# Nanobody substitutions against an alpha-amylase/branching enzyme domain protein

The target is an alpha-amylase/branching enzyme C-terminal all beta domain-containing protein from Mesangiospermae.

Target sequence, possibly a single domain: MQQFDQAMQHVEAKYGFMTSEHQYVSRKDEGERVIVFERGNLVFVFNFHWHESYCGYRVGCSKPGKYKIVLDSDDLLFGGFNRLNHDVEFFSAEGWYDNRPRSLLVYAPNRTAVVYALVEDEPKATGNLQLTENVKNC

Starting nanobody (VHH), numbered sequentially along the chain: EVQLVESGGGLVQPGGSLRLSCAASGFTLLFYFMSWVRQAPGKGLEWIGRILPDGNTDYNPSLKSLVTISRDNSKNTLYLQMNSLRAEDTATYYCARSSFFTDEPDYWGQGTTVTVSS

Backbone model:
Amino acid sequence: MQQFDQAMQHVEAKYGFMTSEHQYVSRKDEGERVIVFERGNLVFVFNFHWHESYCGYRVGCSKPGKYKIVLDSDDLLFGGFNRLNHDVEFFSAEGWYDNRPRSLLVYAPNRTAVVYALVEDEPKATGNLQLTENVKNC
Amino acid sequence: EVQLVESGGGLVQPGGSLRLSCAASGFTLLFYFMSWVRQAPGKGLEWIGRILPDGNTDYNPSLKSLVTISRDNSKNTLYLQMNSLRAEDTATYYCARSSFFTDEPDYWGQGTTVTVSS
């Protein structure tokens, strides 16, 4: 956990999510054991389930553009199972979901916290949800 | 280095209120379940409640109406508001950090003592 704490503080230094003035909780599902919320241009996806992983899981987000994983508790460095590829690019899809204007299609492994950051804003981006390598290889 | 430091304990009269603080350092508390636990003299640990990464809270049903857990992200600090205090609330109060994939605390504070007495 010490290496994860350091990685988390690095992400905080870069994105300032602890002092973000806006937070939107888009999903809180007791049956799935999932919480999804946003701070700034970050999307936080927590799966608290002890064994269920959700392949092809749709999560809401605010902006058109490219998102990438910037923090992953499942990383080998943190003692995880390394089920997510961090080089994968997620382009937010047009269409309302969970009361958010756009969405991503992700793999949400059991017992993980994963943070997606908007890394390239594309105001005119359109398109459907796309299966990424992380979802295809679930 | 991960540290949790509780403060705000002391002597309080029955029926009074008190707010305890838990200053966290070495990590950002947002990612963890943060809990309050107490131990009365000569007794075992009693779970009070927790706050989740999204800010939602869960409480021990027997204490639910008497306590409120909150946090201040800008200060990386967890709070426990206690109301209508009684003699049985006399205890050492601890804050604890737990990972979201286990219910086991991995770091504890030293505790702060609350004494409810006339």

The structures and binding effects described here may be plausible, but all are computed rather than measured.

## F33Y

Binder Phe33, in CDR1, rests against target Phe48. The prediction for F33Y: probably a worse binder than the starting design, which remains the parent sequence. The mutant has no reliable pose, but its added hydroxyl may be poorly accommodated at this nonpolar contact.

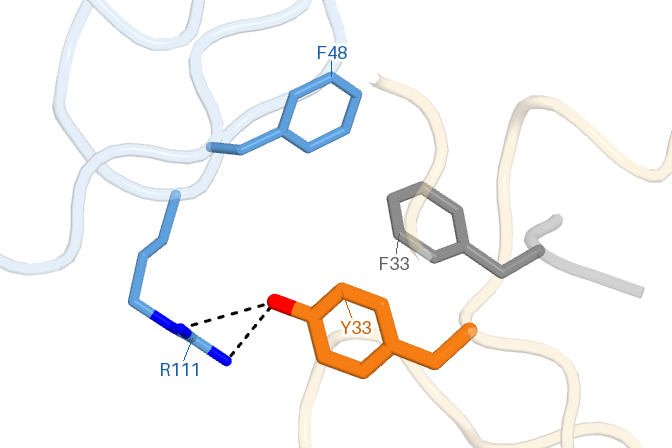
F33Y beside target Phe48 and Arg111, with the old side chain gray, the new one orange and target residues blue. Here and below, any dashes link polar atoms that lie close in one sampled model; the description keeps to bonds found in a majority of the models.

## Y32N

Binder Tyr32, in CDR1, touches target Met1 and Met8 and hydrogen-bonds to Asp5. When modelled, Y32N hurts binding and is dropped. Its contacts are uncertain, though asparagine is probably too short to replace the ring's packing and reach.

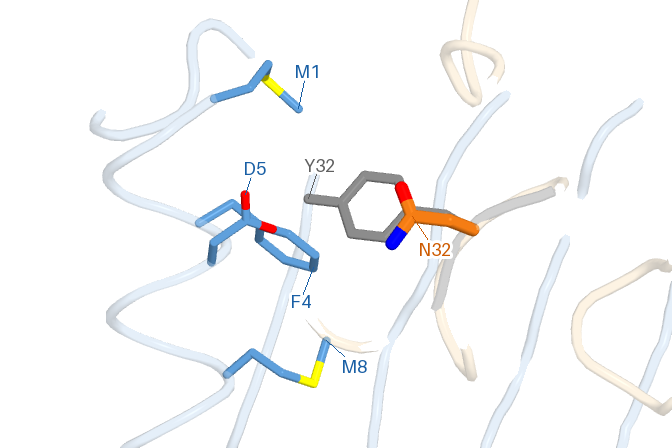
Y32N with target Met1, Phe4, Asp5 and Met8.

## D54Y and S99R

Binder Asp54, in CDR2, lies against target Ile35 and Phe37 and makes a backbone hydrogen bond with Gln23. CDR3 Ser99 only grazes target Met1. Together, D54Y and S99R are predicted to hurt binding, and neither is kept. No dependable pose emerges to show which of the bulkier side chains is responsible.

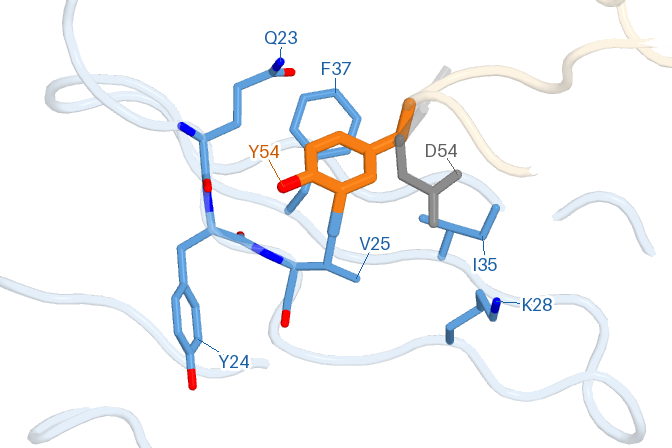
D54Y with target Gln23, Lys28, Ile35 and Phe37.

## F100Y

Binder Phe100, in CDR3, sits among target Phe46, Phe48, Ser73, Arg111, Thr112 and Ala113. The F100Y mutant is computed to be a worse binder than the parent sequence, which stands. Its placement is unresolved, but burying a hydroxyl without a good partner could be costly.

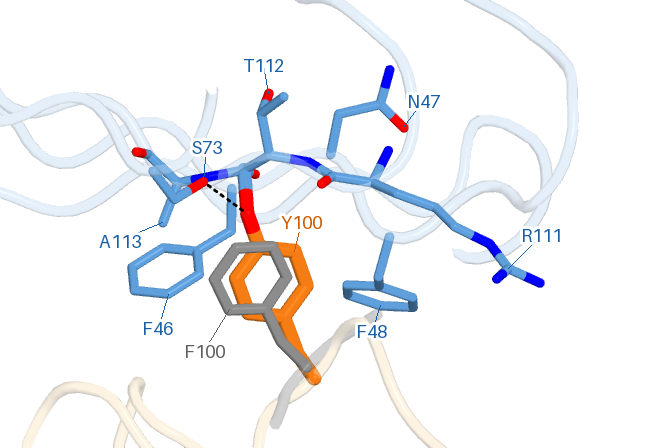
F100Y with target Phe46, Phe48, Ser73 and Arg111.

## P53I and N56Y

In CDR2, binder Pro53 meets target Phe37 and Phe46, while binder Asn56 touches target Lys28. After P53I and N56Y, the binder is expected to lose affinity, so the pair is discarded. Without a trustworthy pose, an altered loop shape cannot be distinguished from a poorly fitting tyrosine.

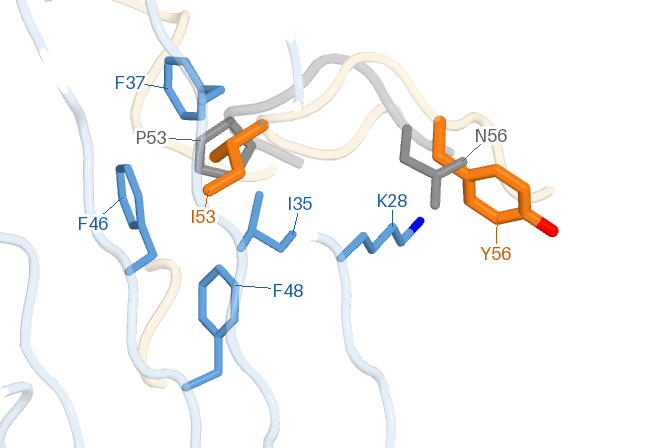
P53I and N56Y with target Lys28, Phe37 and Phe46.

## F31W

Binder Phe31, in CDR1, nestles among target Phe4, Met8, Phe17, Phe44, Phe46, Leu71 and Val115. The computed verdict on F31W: probably a worse binder, and not retained. The mutant cannot be placed reliably; tryptophan may be too large for this hydrophobic pocket.

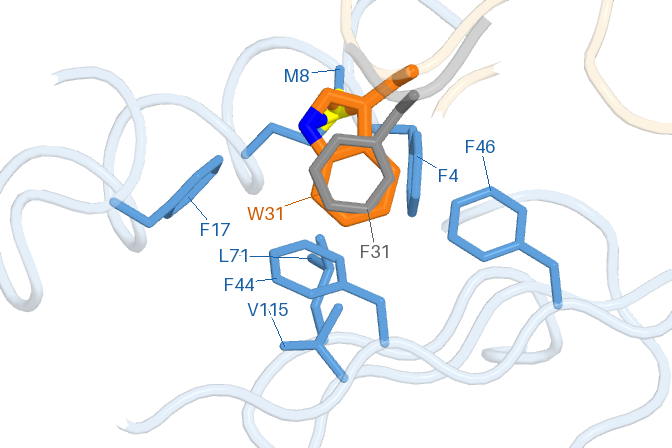
F31W with target Phe4, Phe17, Phe44 and Phe46.

## T28A and Y32N

Binder Thr28, in CDR1, contacts target Met8 and Met18, and binder Tyr32 contacts target Met1, Asp5 and Met8. Modelled together, T28A and Y32N hurt binding and are set aside. The new contacts are unknown. Y32N is unfavorable alone, so the result says little about alanine.

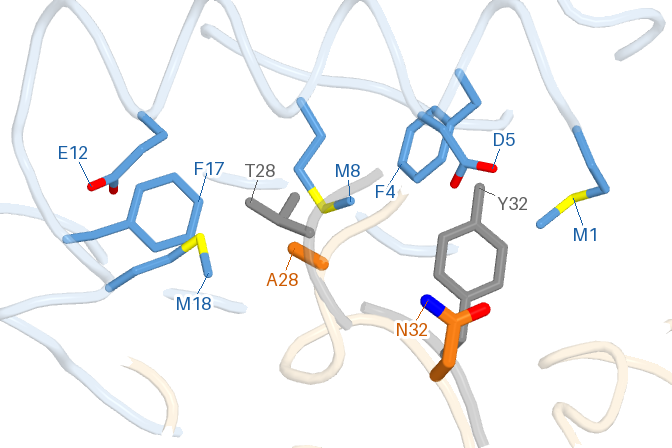
T28A and Y32N with target Met1, Asp5, Met8 and Met18.

## Y32R

Consider Y32R, which replaces the binder ring lying against target Met1 and Met8 and hydrogen-bonded to Asp5. It is predicted to weaken binding and is not adopted. Arginine could in principle pair with target Asp5, but no convincing pose supports this. The loss of tyrosine's flat packing surface may matter more.

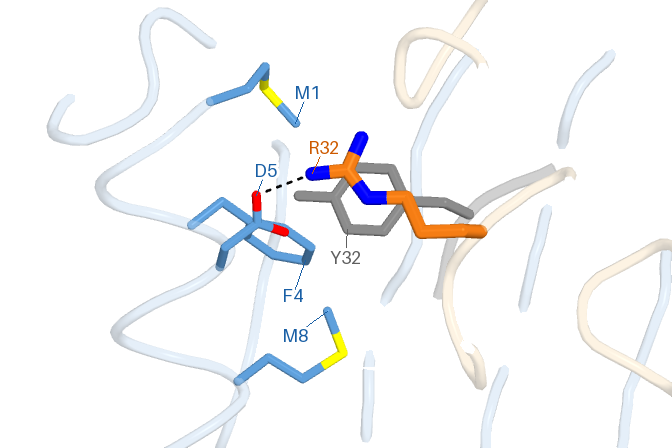
Y32R with target Met1, Phe4, Asp5 and Met8.

## G26L and F100R

Binder Gly26, in CDR1, skims target Asp5 and Gln9, while binder Phe100 occupies the patch around target Phe46, Phe48 and Arg111. The G26L/F100R mutant is a worse predicted binder, leaving the parent sequence unchanged. Its geometry is uncertain. A positive charge near target Arg111 could be unfavorable, although neither substitution is isolated.

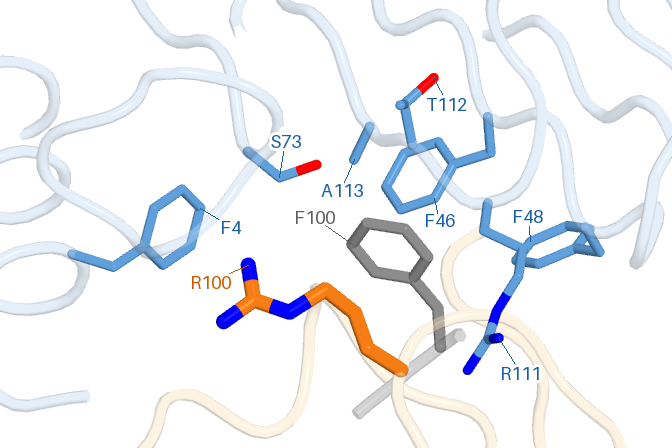
F100R with target Phe46, Phe48, Ser73 and Arg111.

## T28S and F100L

Binder Thr28 touches target Met8 and Met18, and binder Phe100 reaches from target Phe46 and Phe48 to Ser73 and residues 111–113. After T28S and F100L, the binder is expected to gain affinity, and this mutant becomes the parent sequence.

Ser28 adds a contact with target Phe17, while Leu100 keeps only target Phe46 and Phe48. Elsewhere, binder Asp54 reaches target Val25, framework Asn73 meets target Arg39, and framework Ser74 forms a backbone-to-backbone hydrogen bond with target Met18. Binder Asn56 slips away from target Lys28. The smaller side chains may let the nanobody settle differently, but neither can be credited alone.

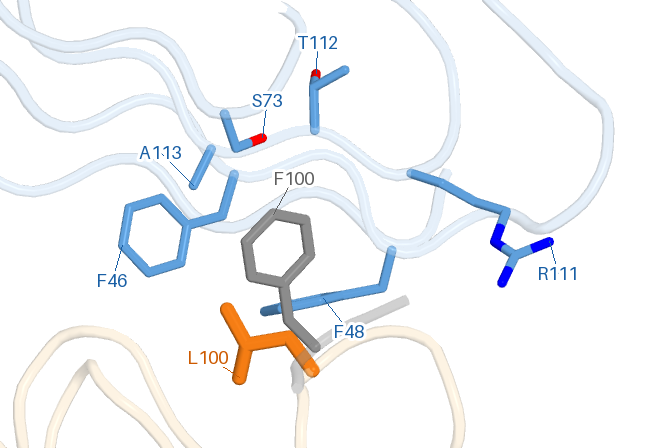
F100L with target Phe46, Phe48, Ser73 and Arg111.

## L30S

Binder Leu30, in CDR1, leans on target Phe17 and Met18. The prediction for L30S: probably a much worse binder, so leucine stays. No clear pose is found, but small, polar serine presumably cannot cover this hydrophobic surface.

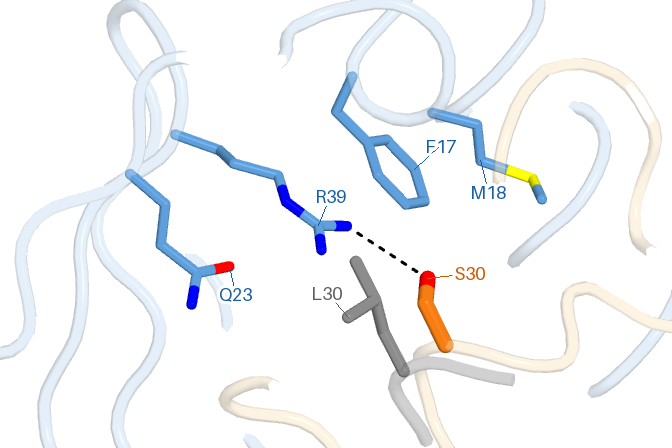
L30S with target Phe17, Met18, Gln23 and Arg39.

## N56D

Binder Asn56 now only brushes target Lys28. When modelled, N56D helps binding greatly and joins the parent sequence. Asp56 lies against that lysine and forms a salt bridge with it, while binder Asp54 loses its contact with target Val25. Aspartate and asparagine are similar in size, so the gain most likely comes from complementary charge.

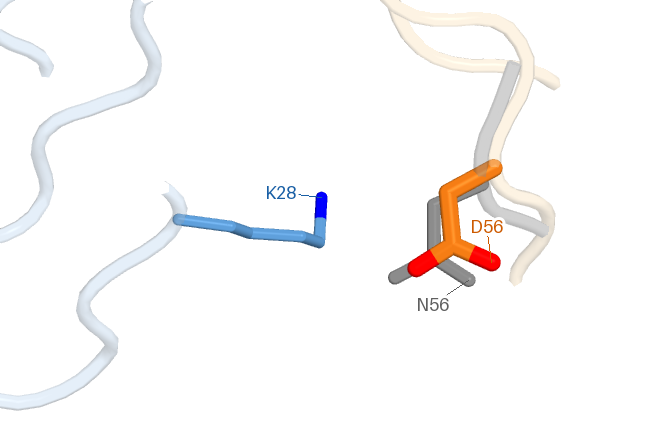
N56D with target Lys28.

## G26K and F101D

Binder Gly26 lies at the fringe of target Asp5 and Gln9, and CDR3 Phe101 covers target Phe48, Arg111, Thr112 and Ala113. Together, G26K and F101D are predicted to hurt binding severely and are rejected.

Lys26 remains peripheral, while Asp101 retains only target Arg111. Binder Leu30 gains target Phe37, but the hydrogen bond between binder Ser74 and target Met18 disappears. Lost aromatic packing is a plausible cause, although a contribution from G26K cannot be excluded.

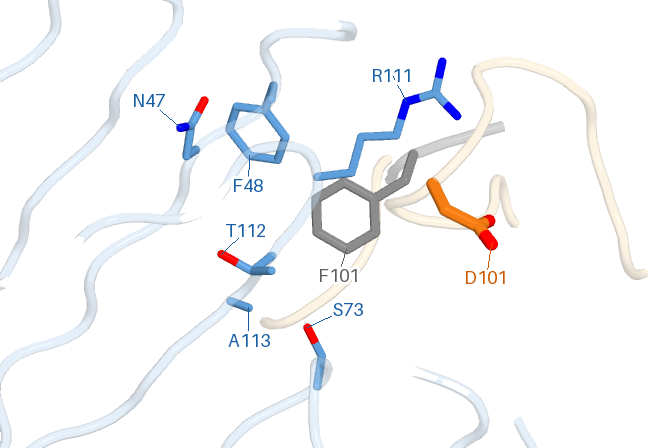
F101D with target Phe48, Arg111, Thr112 and Ala113.

## F31Y and Y32F

Binder Phe31 fills the hydrophobic pocket, and binder Tyr32 touches target Met8 and hydrogen-bonds to Asp5. The F31Y/Y32F mutant is computed to bind far worse than the parent sequence and is dropped. It has no reliable pose. One substitution adds a hydroxyl in nonpolar surroundings and the other removes one that has a partner, so either could be costly.

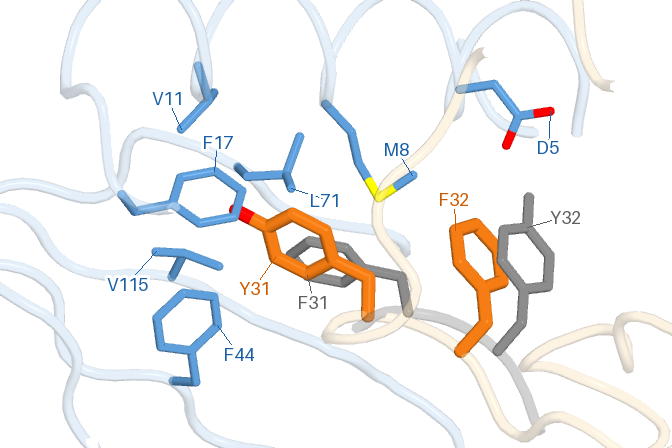
F31Y and Y32F with target Asp5, Met8, Phe17 and Phe44.

## F31M and D56T

Binder Phe31 contacts the whole pocket lining, and binder Asp56 pairs with target Lys28. After F31M and D56T, a loss of affinity is expected, and the parent sequence stands.

Met31 touches only target Met8, Phe44 and Phe46. Thr56 still meets target Lys28, with a hydrogen bond replacing the salt bridge. Binder Ser28 gains target Met18, binder Leu30 trades target Phe44 for Arg39, and binder Pro53 loses target Phe48. Both poorer pocket filling and the missing charge may contribute.

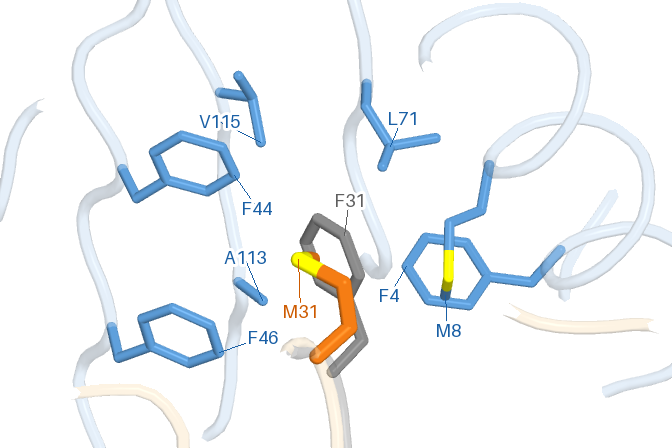
F31M with target Met8, Phe44 and Phe46.

## S28N

Binder Ser28 sits against target Met8 and Phe17. The computed verdict on S28N: probably a neutral change, so serine stays. Asn28 keeps both contacts and adds target Met18, which suggests that extra contact here need not bring a benefit.

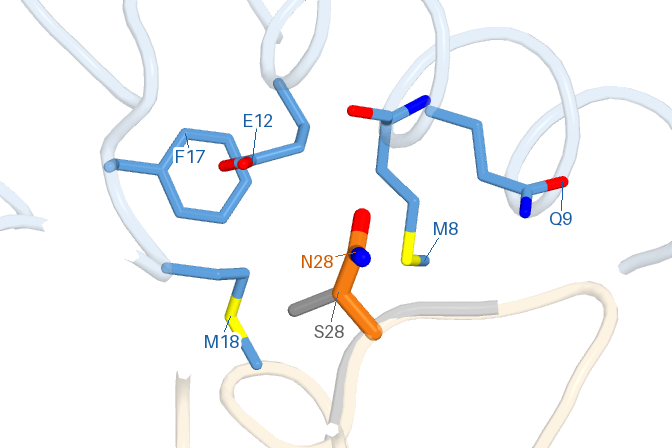
S28N with target Met8, Phe17 and Met18.

## D56Y

Binder Asp56 holds its salt bridge with target Lys28. When modelled, D56Y hurts binding greatly and is discarded. Tyr56 still lies against the lysine but cannot form the ion pair, supporting the inference that charge matters more than contact here.

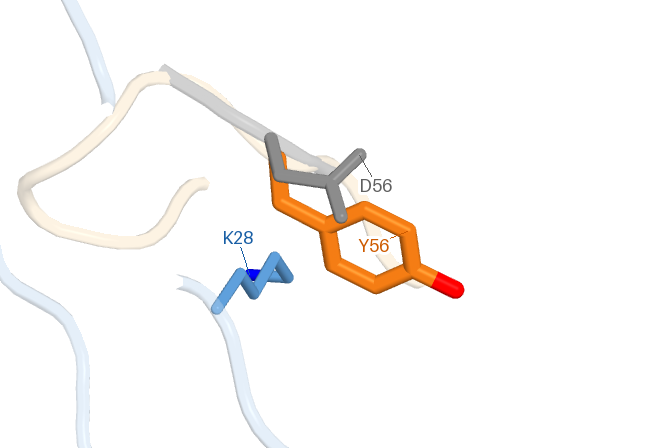
D56Y with target Lys28.

## G26A

Consider G26A, which adds a methyl group where the binder scarcely reaches target Asp5 and Gln9. It leaves predicted binding about the same, and glycine is kept. Ala26 is equally marginal, probably too far out to add useful packing.

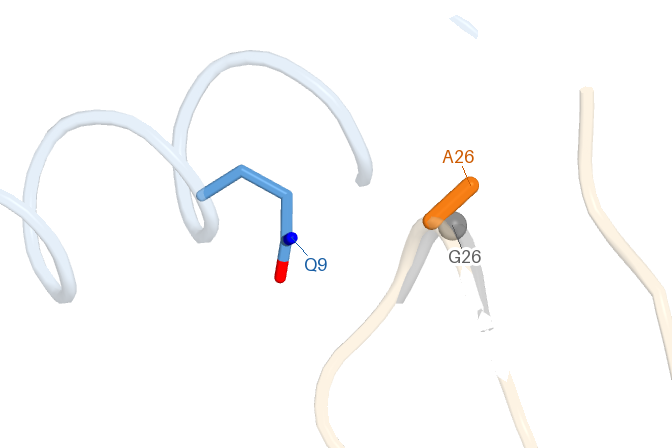
G26A with target Gln9.

## T28S, N56D and F100L combined

The best design carries T28S, N56D and F100L. It is predicted to bind far better than the starting nanobody, with moderate confidence in the modelled interface.

Final sequence: EVQLVESGGGLVQPGGSLRLSCAASGFSLLFYFMSWVRQAPGKGLEWIGRILPDGDTDYNPSLKSLVTISRDNSKNTLYLQMNSLRAEDTATYYCARSSLFTDEPDYWGQGTTVTVSS

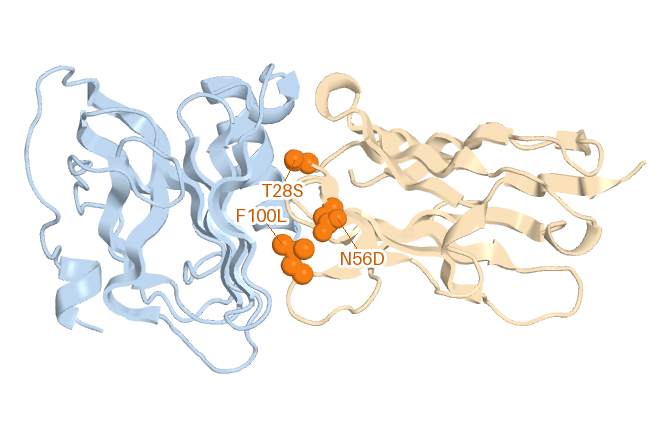
The final complex, with the target pale blue, the binder pale orange, and the T28S, N56D and F100L side chains as orange spheres.

## What the predictions favor

The predictions favor a hydrophobic center. Binder Phe31 fills the pocket around target Phe17, Phe44 and Phe46, with binder Leu30 alongside. Binder Phe33, Pro53, Leu100 and Phe101 gather around target Phe48. Leucine at position 100 is supported only together with serine at 28, where asparagine then does about as well.

Around this center, they favor matched polar partners. The clearest is aspartate at binder position 56, which joins binder Asp54 in salt bridges to target Lys28. Target Asp5 takes a hydrogen bond from binder Tyr32 and a salt bridge from binder Arg97, which is never varied.

Substitutions to avoid in the binder are tryptophan at 31, an added hydroxyl at 33 or 100, serine at 30, and replacement of Tyr32 or Asp56. Tyrosine or methionine at 31 and aspartate at 101 also look unfavorable, though that evidence comes only from double mutants.